Student: The target is the DUF4157 domain-containing protein from the Terrabacteria group.

Target sequence: MSRRWRRSSAAFPSFRAILVAHHADPLGHALGFLSGARPRFRDGCFLYVVDGGLARLVLTRRGFSAITFGHVIVSAREPTPAIWRHELRHLAQYERIGLAFLPLYLWLHFRRGYARHPLERDAAEAPRLFP

Starting minibinder: DLRPFRIAVRFSVLATLIAALDRDPARAFERLLRRSERRVERVLRRDPGNESARRVMNYLRYLRRRYARAARND

Predicted starting complex, target first:
Amino acid sequence: MSRRWRRSSAAFPSFRAILVAHHADPLGHALGFLSGARPRFRDGCFLYVVDGGLARLVLTRRGFSAITFGHVIVSAREPTPAIWRHELRHLAQYERIGLAFLPLYLWLHFRRGYARHPLERDAAEAPRLFP
Amino acid sequence: DLRPFRIAVRFSVLATLIAALDRDPARAFERLLRRSERRVERVLRRDPGNESARRVMNYLRYLRRRYARAARND
């Protein structure tokens, strides 16, 4: 049918896809707030920079510097431009995969671990700045 | 000041409910967006230097542009 996954990841999402990508935002806000952080707004997203609490546990178990819940990014430190693009790629994945993103992510993480996780490999190869 | 944050969180929750449950999501989303913009405008009117409110307004305008572009591309 289509190899659109990798090339069309730069394609503009549909109206419903933009809306449905918000479904995980409350989880990110909860994680950031329970970790004692306050949100900042950047590039259409919320950013929590945290150094403890529940967020530290989640990030430490996965070896992540940051994690994305829809439009909410929780980071152990101020993200570099590369890390920021990586996390914005996860938002694009939310828009393409929809409500199934978190179950699919967790399933793939359980099956393959972080290093071989297809969604994380995709985010690590985030497209170059595209006019 | 948590007012802009509360507006943005409420927006996110309601946008999800609209996407999942509403029969006419385009109309409901437009109403939600306008209401959210008006709330942020009131914050900015009372405190023009509120960076958080300005950033939330930029976020809502970004979403309005994406929404309009998505409709054109569908």
């Amino acid at each position: 049918m289509s190899r659109r996954w990798r090339r069309s990841s730069a394609a503009f999402p549909s109206f419903r896809a933009i809306l449905v990508a918000h479904h995980a935002d409350p989880l990110g806000h909860a994680l950031g707030f329970l970790s004692g952080a306050r949100p900042r707004f950047r590039d259409g997203c919320f950013l929590y920079v945290v150094d403890g609490g529940l967020a530290r546990l989640v990030l430490t178990r996965r070896g992540f510097s940051a994690i994305t819940f829809g439009h909410v990014i929780v980071s152990a430190r101020e993200p570099t431009p590369a890390i920021w693009r990586h996390e914005l790629r996860h938002l694009a994945q939310y828009e393409r995969i929809g409500l199934a993103f978190l179950p699919l992510y967790l399933w793939l993480h359980f099956r393959r671990g972080y290093a071989r996780h297809p969604l994380e490999r995709d985010a690590a190869e985030a497209p170059r700045l595209f006019p | 000041d948590l007012r802009p944050f509360r507006i943005a969180v409420r927006f996110s929750v309601l946008a999800t409910l609209i996407a999942a449950l509403d029969r006419d999501p385009a109309r409901a989303f437009e109403r939600l967006l306008r209401r959210s913009e008006r709330r942020v405008e009131r914050v900015l009117r009372r405190d023009p230097g509120n960076e958080s409110a300005r950033r939330v307004m930029n976020y809502l305008r970004y979403l309005r542009r994406r929404y309009a572009r998505a409709a054109r591309n569908d």

All structures and binding effects discussed here are computed predictions rather than measurements.

What does Val56Thr/Arg66Tyr do to the binder?

Tutor: Predicted binding is about the same, so the starting design stays. Val56 has no steady partner, and threonine only grazes target Phe41. Tyr66 lies against target Phe12 and Ile18 as arginine does, but gives up the salt bridge to target Glu95.

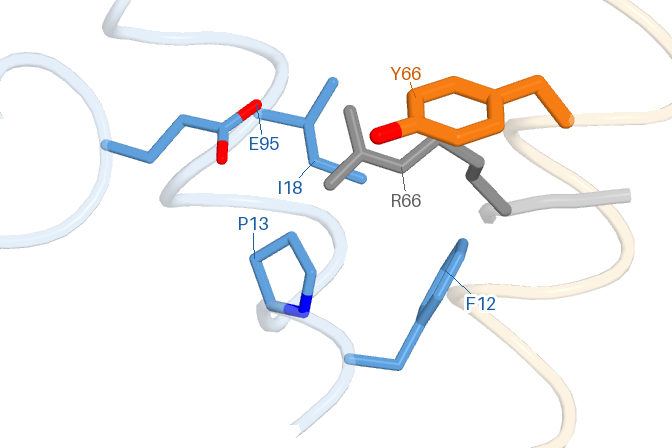
Arg66Tyr beside target Phe12, Pro13, Ile18 and Glu95, with the old side chain gray, the new one orange and target residues blue. Here and below, any dashes link polar atoms that lie close in one sampled model; some don't hold up in repeat predictions, and the text doesn't count them.

Student: What about Ala20Leu?

Tutor: It brings a large predicted gain and becomes the best design so far. Ala20, in the first helix, makes no lasting contact, whereas leucine reaches target Leu99. Burying these two hydrophobic side chains together is the likely benefit. Binder Asp22 and Pro25 also pick up target Arg16, while binder Arg66 and Arg69 lose target Ile18 and Phe12, respectively.

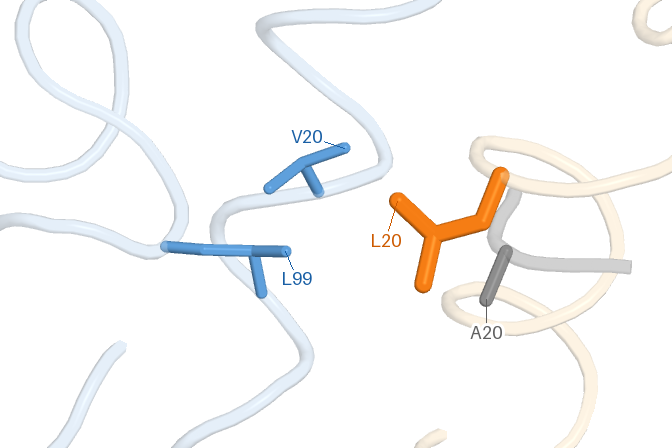
Ala20Leu with target Val20 and Leu99.

Student: How does Ala19Gln/Tyr67Thr fare on top of Leu20?

Tutor: The pair gives a large predicted loss and is dropped. Gln19 still meets target Leu19 and Val20, but the backbone hydrogen bond from this position to target Arg16 disappears. In the third helix, Thr67 keeps target Phe15 and Ile18 but loses tyrosine's hydrogen bonds and its packing with target Leu19 and His22. The whole binder shifts too. Glutamine may crowd a site suited to alanine, though neither mutation is tested alone.

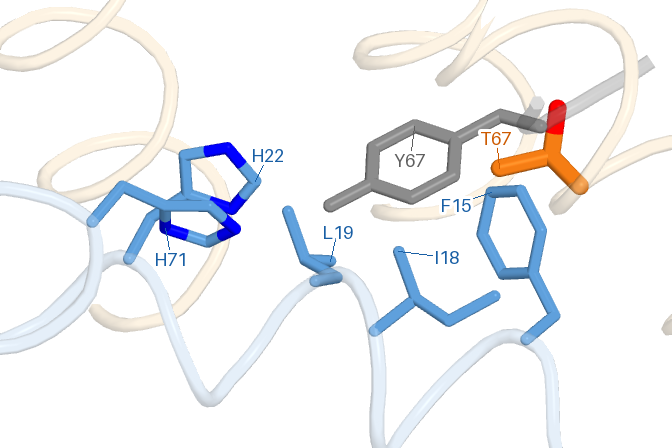
Tyr67Thr with target Phe15, Ile18, Leu19, His22 and His71.

Student: And Ala8Gln?

Tutor: That is a predicted loss, so Ala8 stays. Alanine in the first helix only brushes target His29 and Phe46. Glutamine presses against both, but binder Val56, Asn58 and Tyr59 lose contact with target Phe46, Phe41 and His71, respectively. The longer, polar side chain may unseat the third helix.

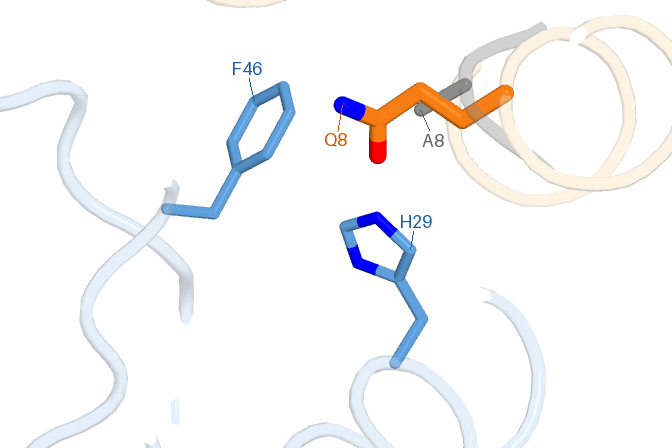
Ala8Gln with target His29 and Phe46.

Student: What happens with Val9Ile/Arg55Ala?

Tutor: A predicted gain makes this the best design so far. Isoleucine offers a little more hydrocarbon to valine's partners, target Pro26 and His29. In the third helix, Ala55 still rests on target Arg40, without arginine's hydrogen bond to the backbone of target Pro39. Binder Phe11 and Ser12 gain target His22, and binder Ser52 gains target Pro39. Fuller packing could help, as could removing a positive charge beside target Arg40, but the two effects cannot be separated.

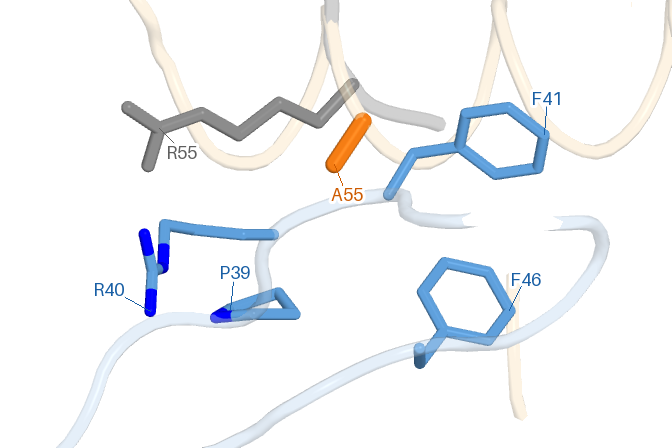
Arg55Ala with target Pro39, Arg40, Phe41 and Phe46.

Student: With those carried forward, what does Ala26Val do?

Tutor: The prediction is essentially unchanged, and alanine stays. Either residue touches target Phe15 from the second helix, and valine's extra bulk finds no new partner.

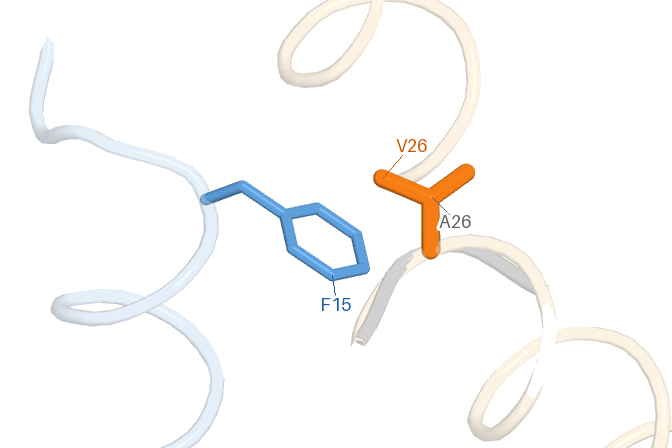
Ala26Val with target Phe15.

Student: How about Arg23Lys?

Tutor: It is neutral in the predictions and is not kept. Both side chains are positive, and from this binder loop both only skim target Arg16.

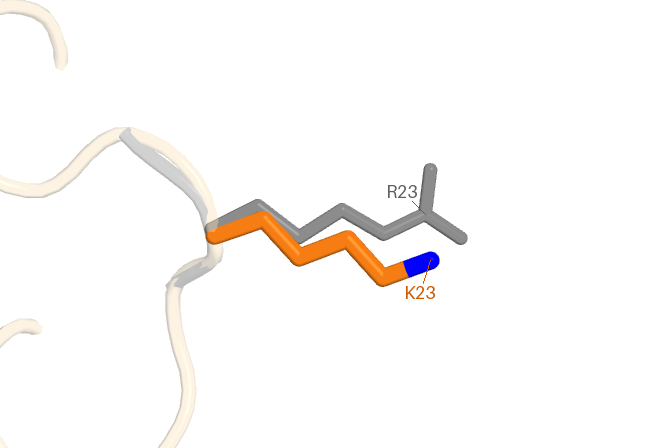
Arg23Lys, with no target residue near enough to be drawn.

Student: What comes of Ile9Leu?

Tutor: Predicted binding holds level, so Ile9 remains. Leucine keeps the contact with target Pro26 and lets go of target His29, which suggests some freedom in the shape of this hydrophobic side chain.

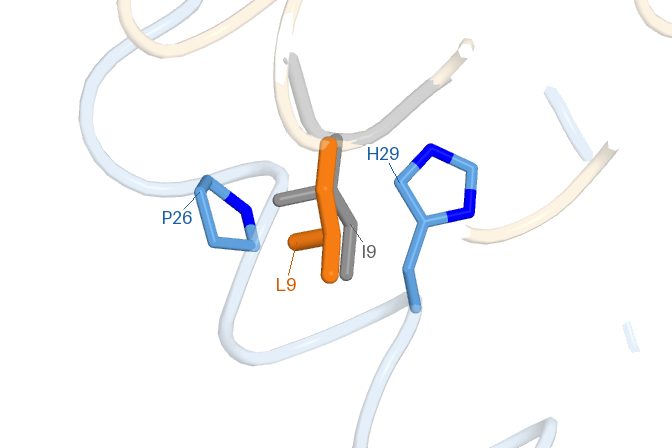
Ile9Leu with target Pro26 and His29.

Student: And Arg69His?

Tutor: There is no predicted gain or loss, and arginine is retained. Late in the third helix, Arg69 leans on target Phe12, while histidine has no steady partner. Binder Ala19 meanwhile gains packing with target Arg16. The lost contact appears dispensable or easily offset.

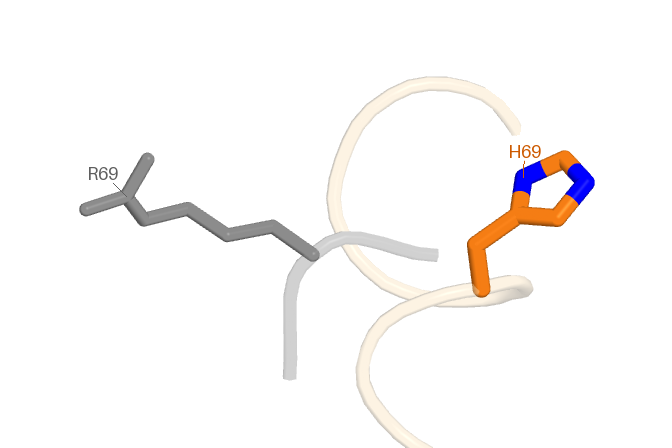
Arg69His, with the old binder laid onto the new pose and no target residue near enough to be drawn.

Student: What does Tyr67Ser give?

Tutor: It gives a predicted gain and is now the best design so far. Going into this design, Tyr67 touches target Phe15 and Leu19. Serine keeps only the former, and binder Ile18 now meets target Leu19. Removing the bulky ring may let the helices settle better, although the contacts do not fully explain the result. Since a small residue works here, Gln19 becomes the likelier cause of the loss with Ala19Gln/Tyr67Thr, but threonine is branched and that background differs.

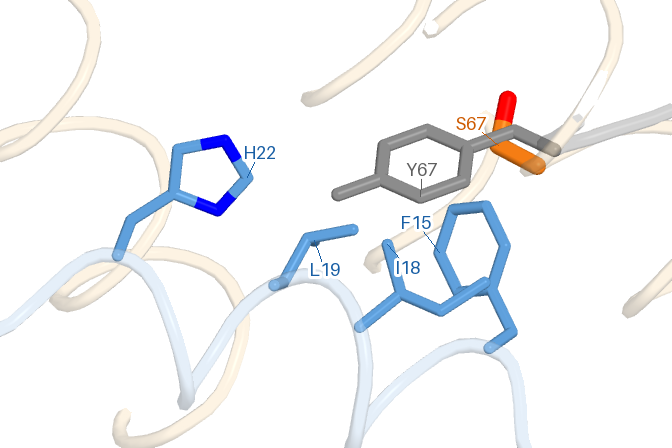
Tyr67Ser with target Phe15, Ile18, Leu19 and His22.

Student: With Ser67 in place, how does Glu51Leu/Tyr59Ile compare?

Tutor: It comes out about even in predicted binding, and neither mutation is kept. In the third helix, Glu51 grazes target Arg38 and Pro39, and leucine only the latter. Ile59 retains target Phe41, Gly44 and Phe46 and adds Cys45, but loses target His71 and tyrosine's hydrogen bond to target His22. Binder Phe11 and Ala15 also leave that histidine, while binder Ala55 gains target Phe46. The new packing may balance what is lost.

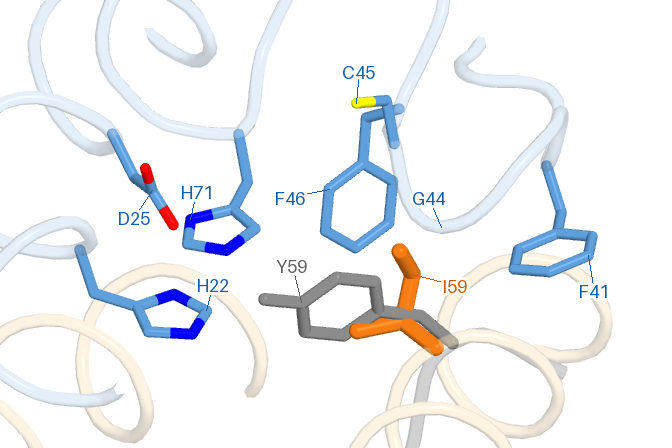
Tyr59Ile with target His22, Asp25, Phe41, Gly44, Cys45, Phe46 and His71.

Student: What about Tyr62Phe?

Tutor: The prediction hardly moves, so Tyr62 stays. Both rings lie against target Phe41 and Gly44, suggesting that the hydroxyl adds little.

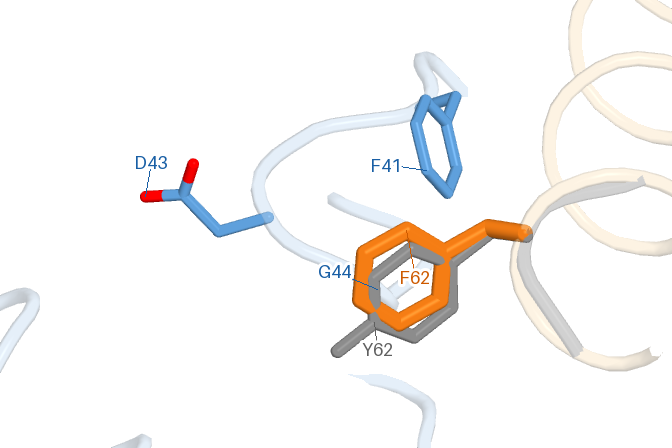
Tyr62Phe with target Phe41, Asp43 and Gly44.

Student: How does Arg69Phe do?

Tutor: It ties with the best design so far in predicted binding and is set aside. Phenylalanine meets target Phe12 just as arginine does. Elsewhere, binder Ile18 loses target Leu19, and binder Asp22 loses its backbone hydrogen bond to target Arg16. Pairing aromatic rings here seems to offer no net advantage.

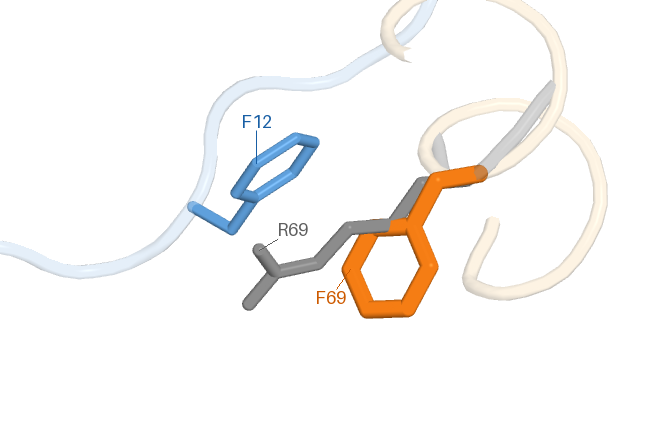
Arg69Phe with target Phe12.

Student: And Arg66Leu?

Tutor: Modelled binding is much the same, and Arg66 remains. Leucine preserves the packing with target Phe12 and Ile18 but cannot form the salt bridge to target Glu95. The bond between binder Asp22 and target Arg16 also goes. Together with the Tyr66 design, this suggests that the charge is optional when the packing is maintained.

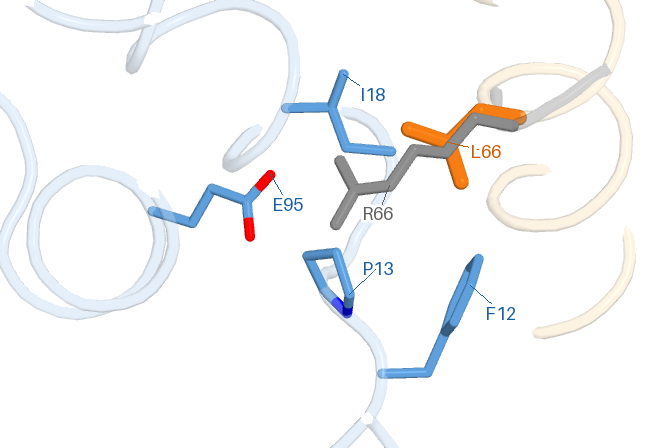
Arg66Leu with target Phe12, Pro13, Ile18 and Glu95.

Student: What is the effect of Pro25Gln?

Tutor: No appreciable change is predicted, so proline stays. At the start of the second helix, it touches target Phe15 and Arg16. Glutamine keeps only target Phe15, and binder Asp22 again loses its hydrogen bond. These particular contacts with target Arg16 seem to count for little.

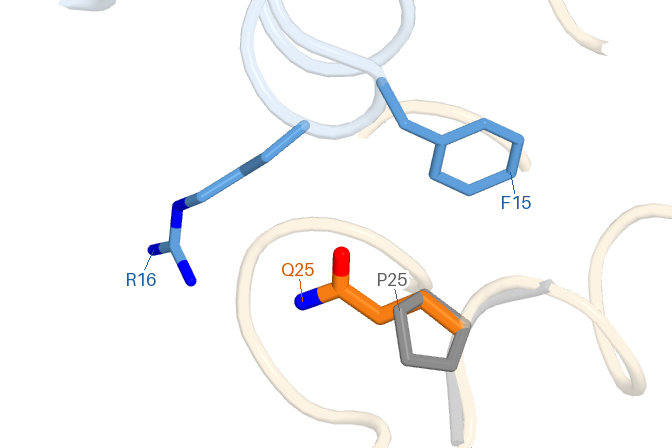
Pro25Gln with target Phe15 and Arg16.

Student: What does Ala26Val do in the design carrying Ser67?

Tutor: It is again neutral in the predictions and is not adopted. Alanine now only brushes target Phe15. Valine makes fuller contact, and binder Ala71 reaches the same ring, but the contacts do not explain why this brings no benefit.

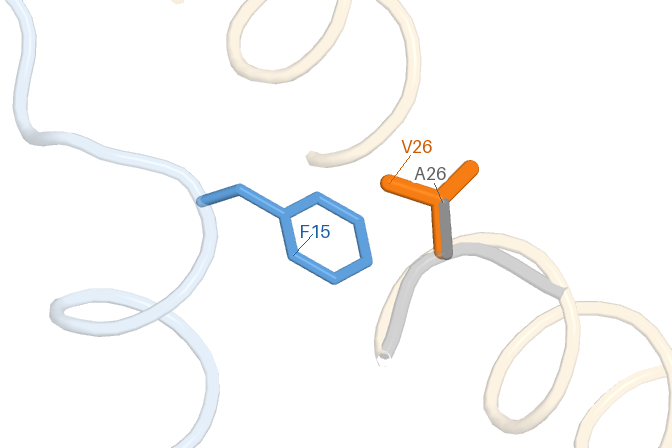
Ala26Val beside target Phe15.

Student: Which design is best overall?

Tutor: It is Val9Ile/Ala20Leu/Arg55Ala/Tyr67Ser, with a large predicted gain over the start and a confidently modelled interface.

Its sequence: DLRPFRIAIRFSVLATLIALLDRDPARAFERLLRRSERRVERVLRRDPGNESARAVMNYLRYLRRRSARAARND

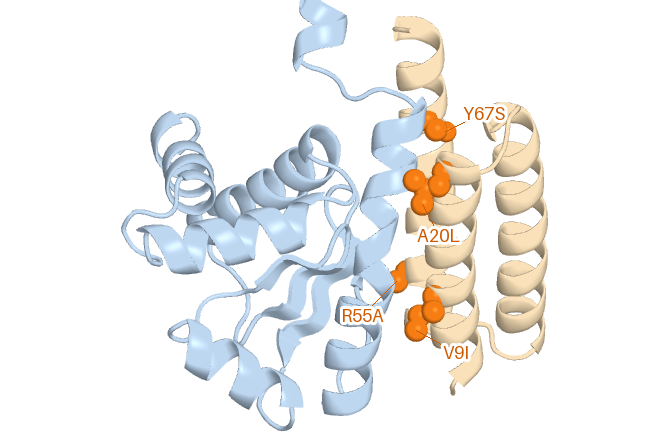
The whole final complex, with the target pale blue, the binder pale orange and side chains that differ from the start as orange spheres.

Student: So what does this target want from a binder?

Tutor: The predictions favor broad hydrophobic packing, with small residues where space seems tight. The clearest preference is leucine at binder position 20, reaching target Leu99. Along the same helix, binder Phe5 and Ile9 cover the target surface around His29, while binder Ser12 and Thr16 hydrogen bond to target Asp25 and the backbone of His23. Binder Phe29 covers target Phe15 and Leu19. Of these supporting positions only 9 is varied, and it accepts isoleucine or leucine.

In the third helix, binder positions 59 and 62 present sizeable hydrophobic or aromatic side chains to target Phe41 and Gly44, and position 66 supplies nonpolar surface to target Phe12 and Ile18. The predictions favor serine over tyrosine at 67, alanine at 8, and Ala55 in combination with Ile9.

They argue against glutamine at binder position 8 and against Ala19Gln/Tyr67Thr, so alanine is the safer choice at 19. The mutations tried at 23, 25, 26 and 69 make little predicted difference. An added contact seems most useful where it reaches uncovered hydrophobic surface without unseating the neighboring helices.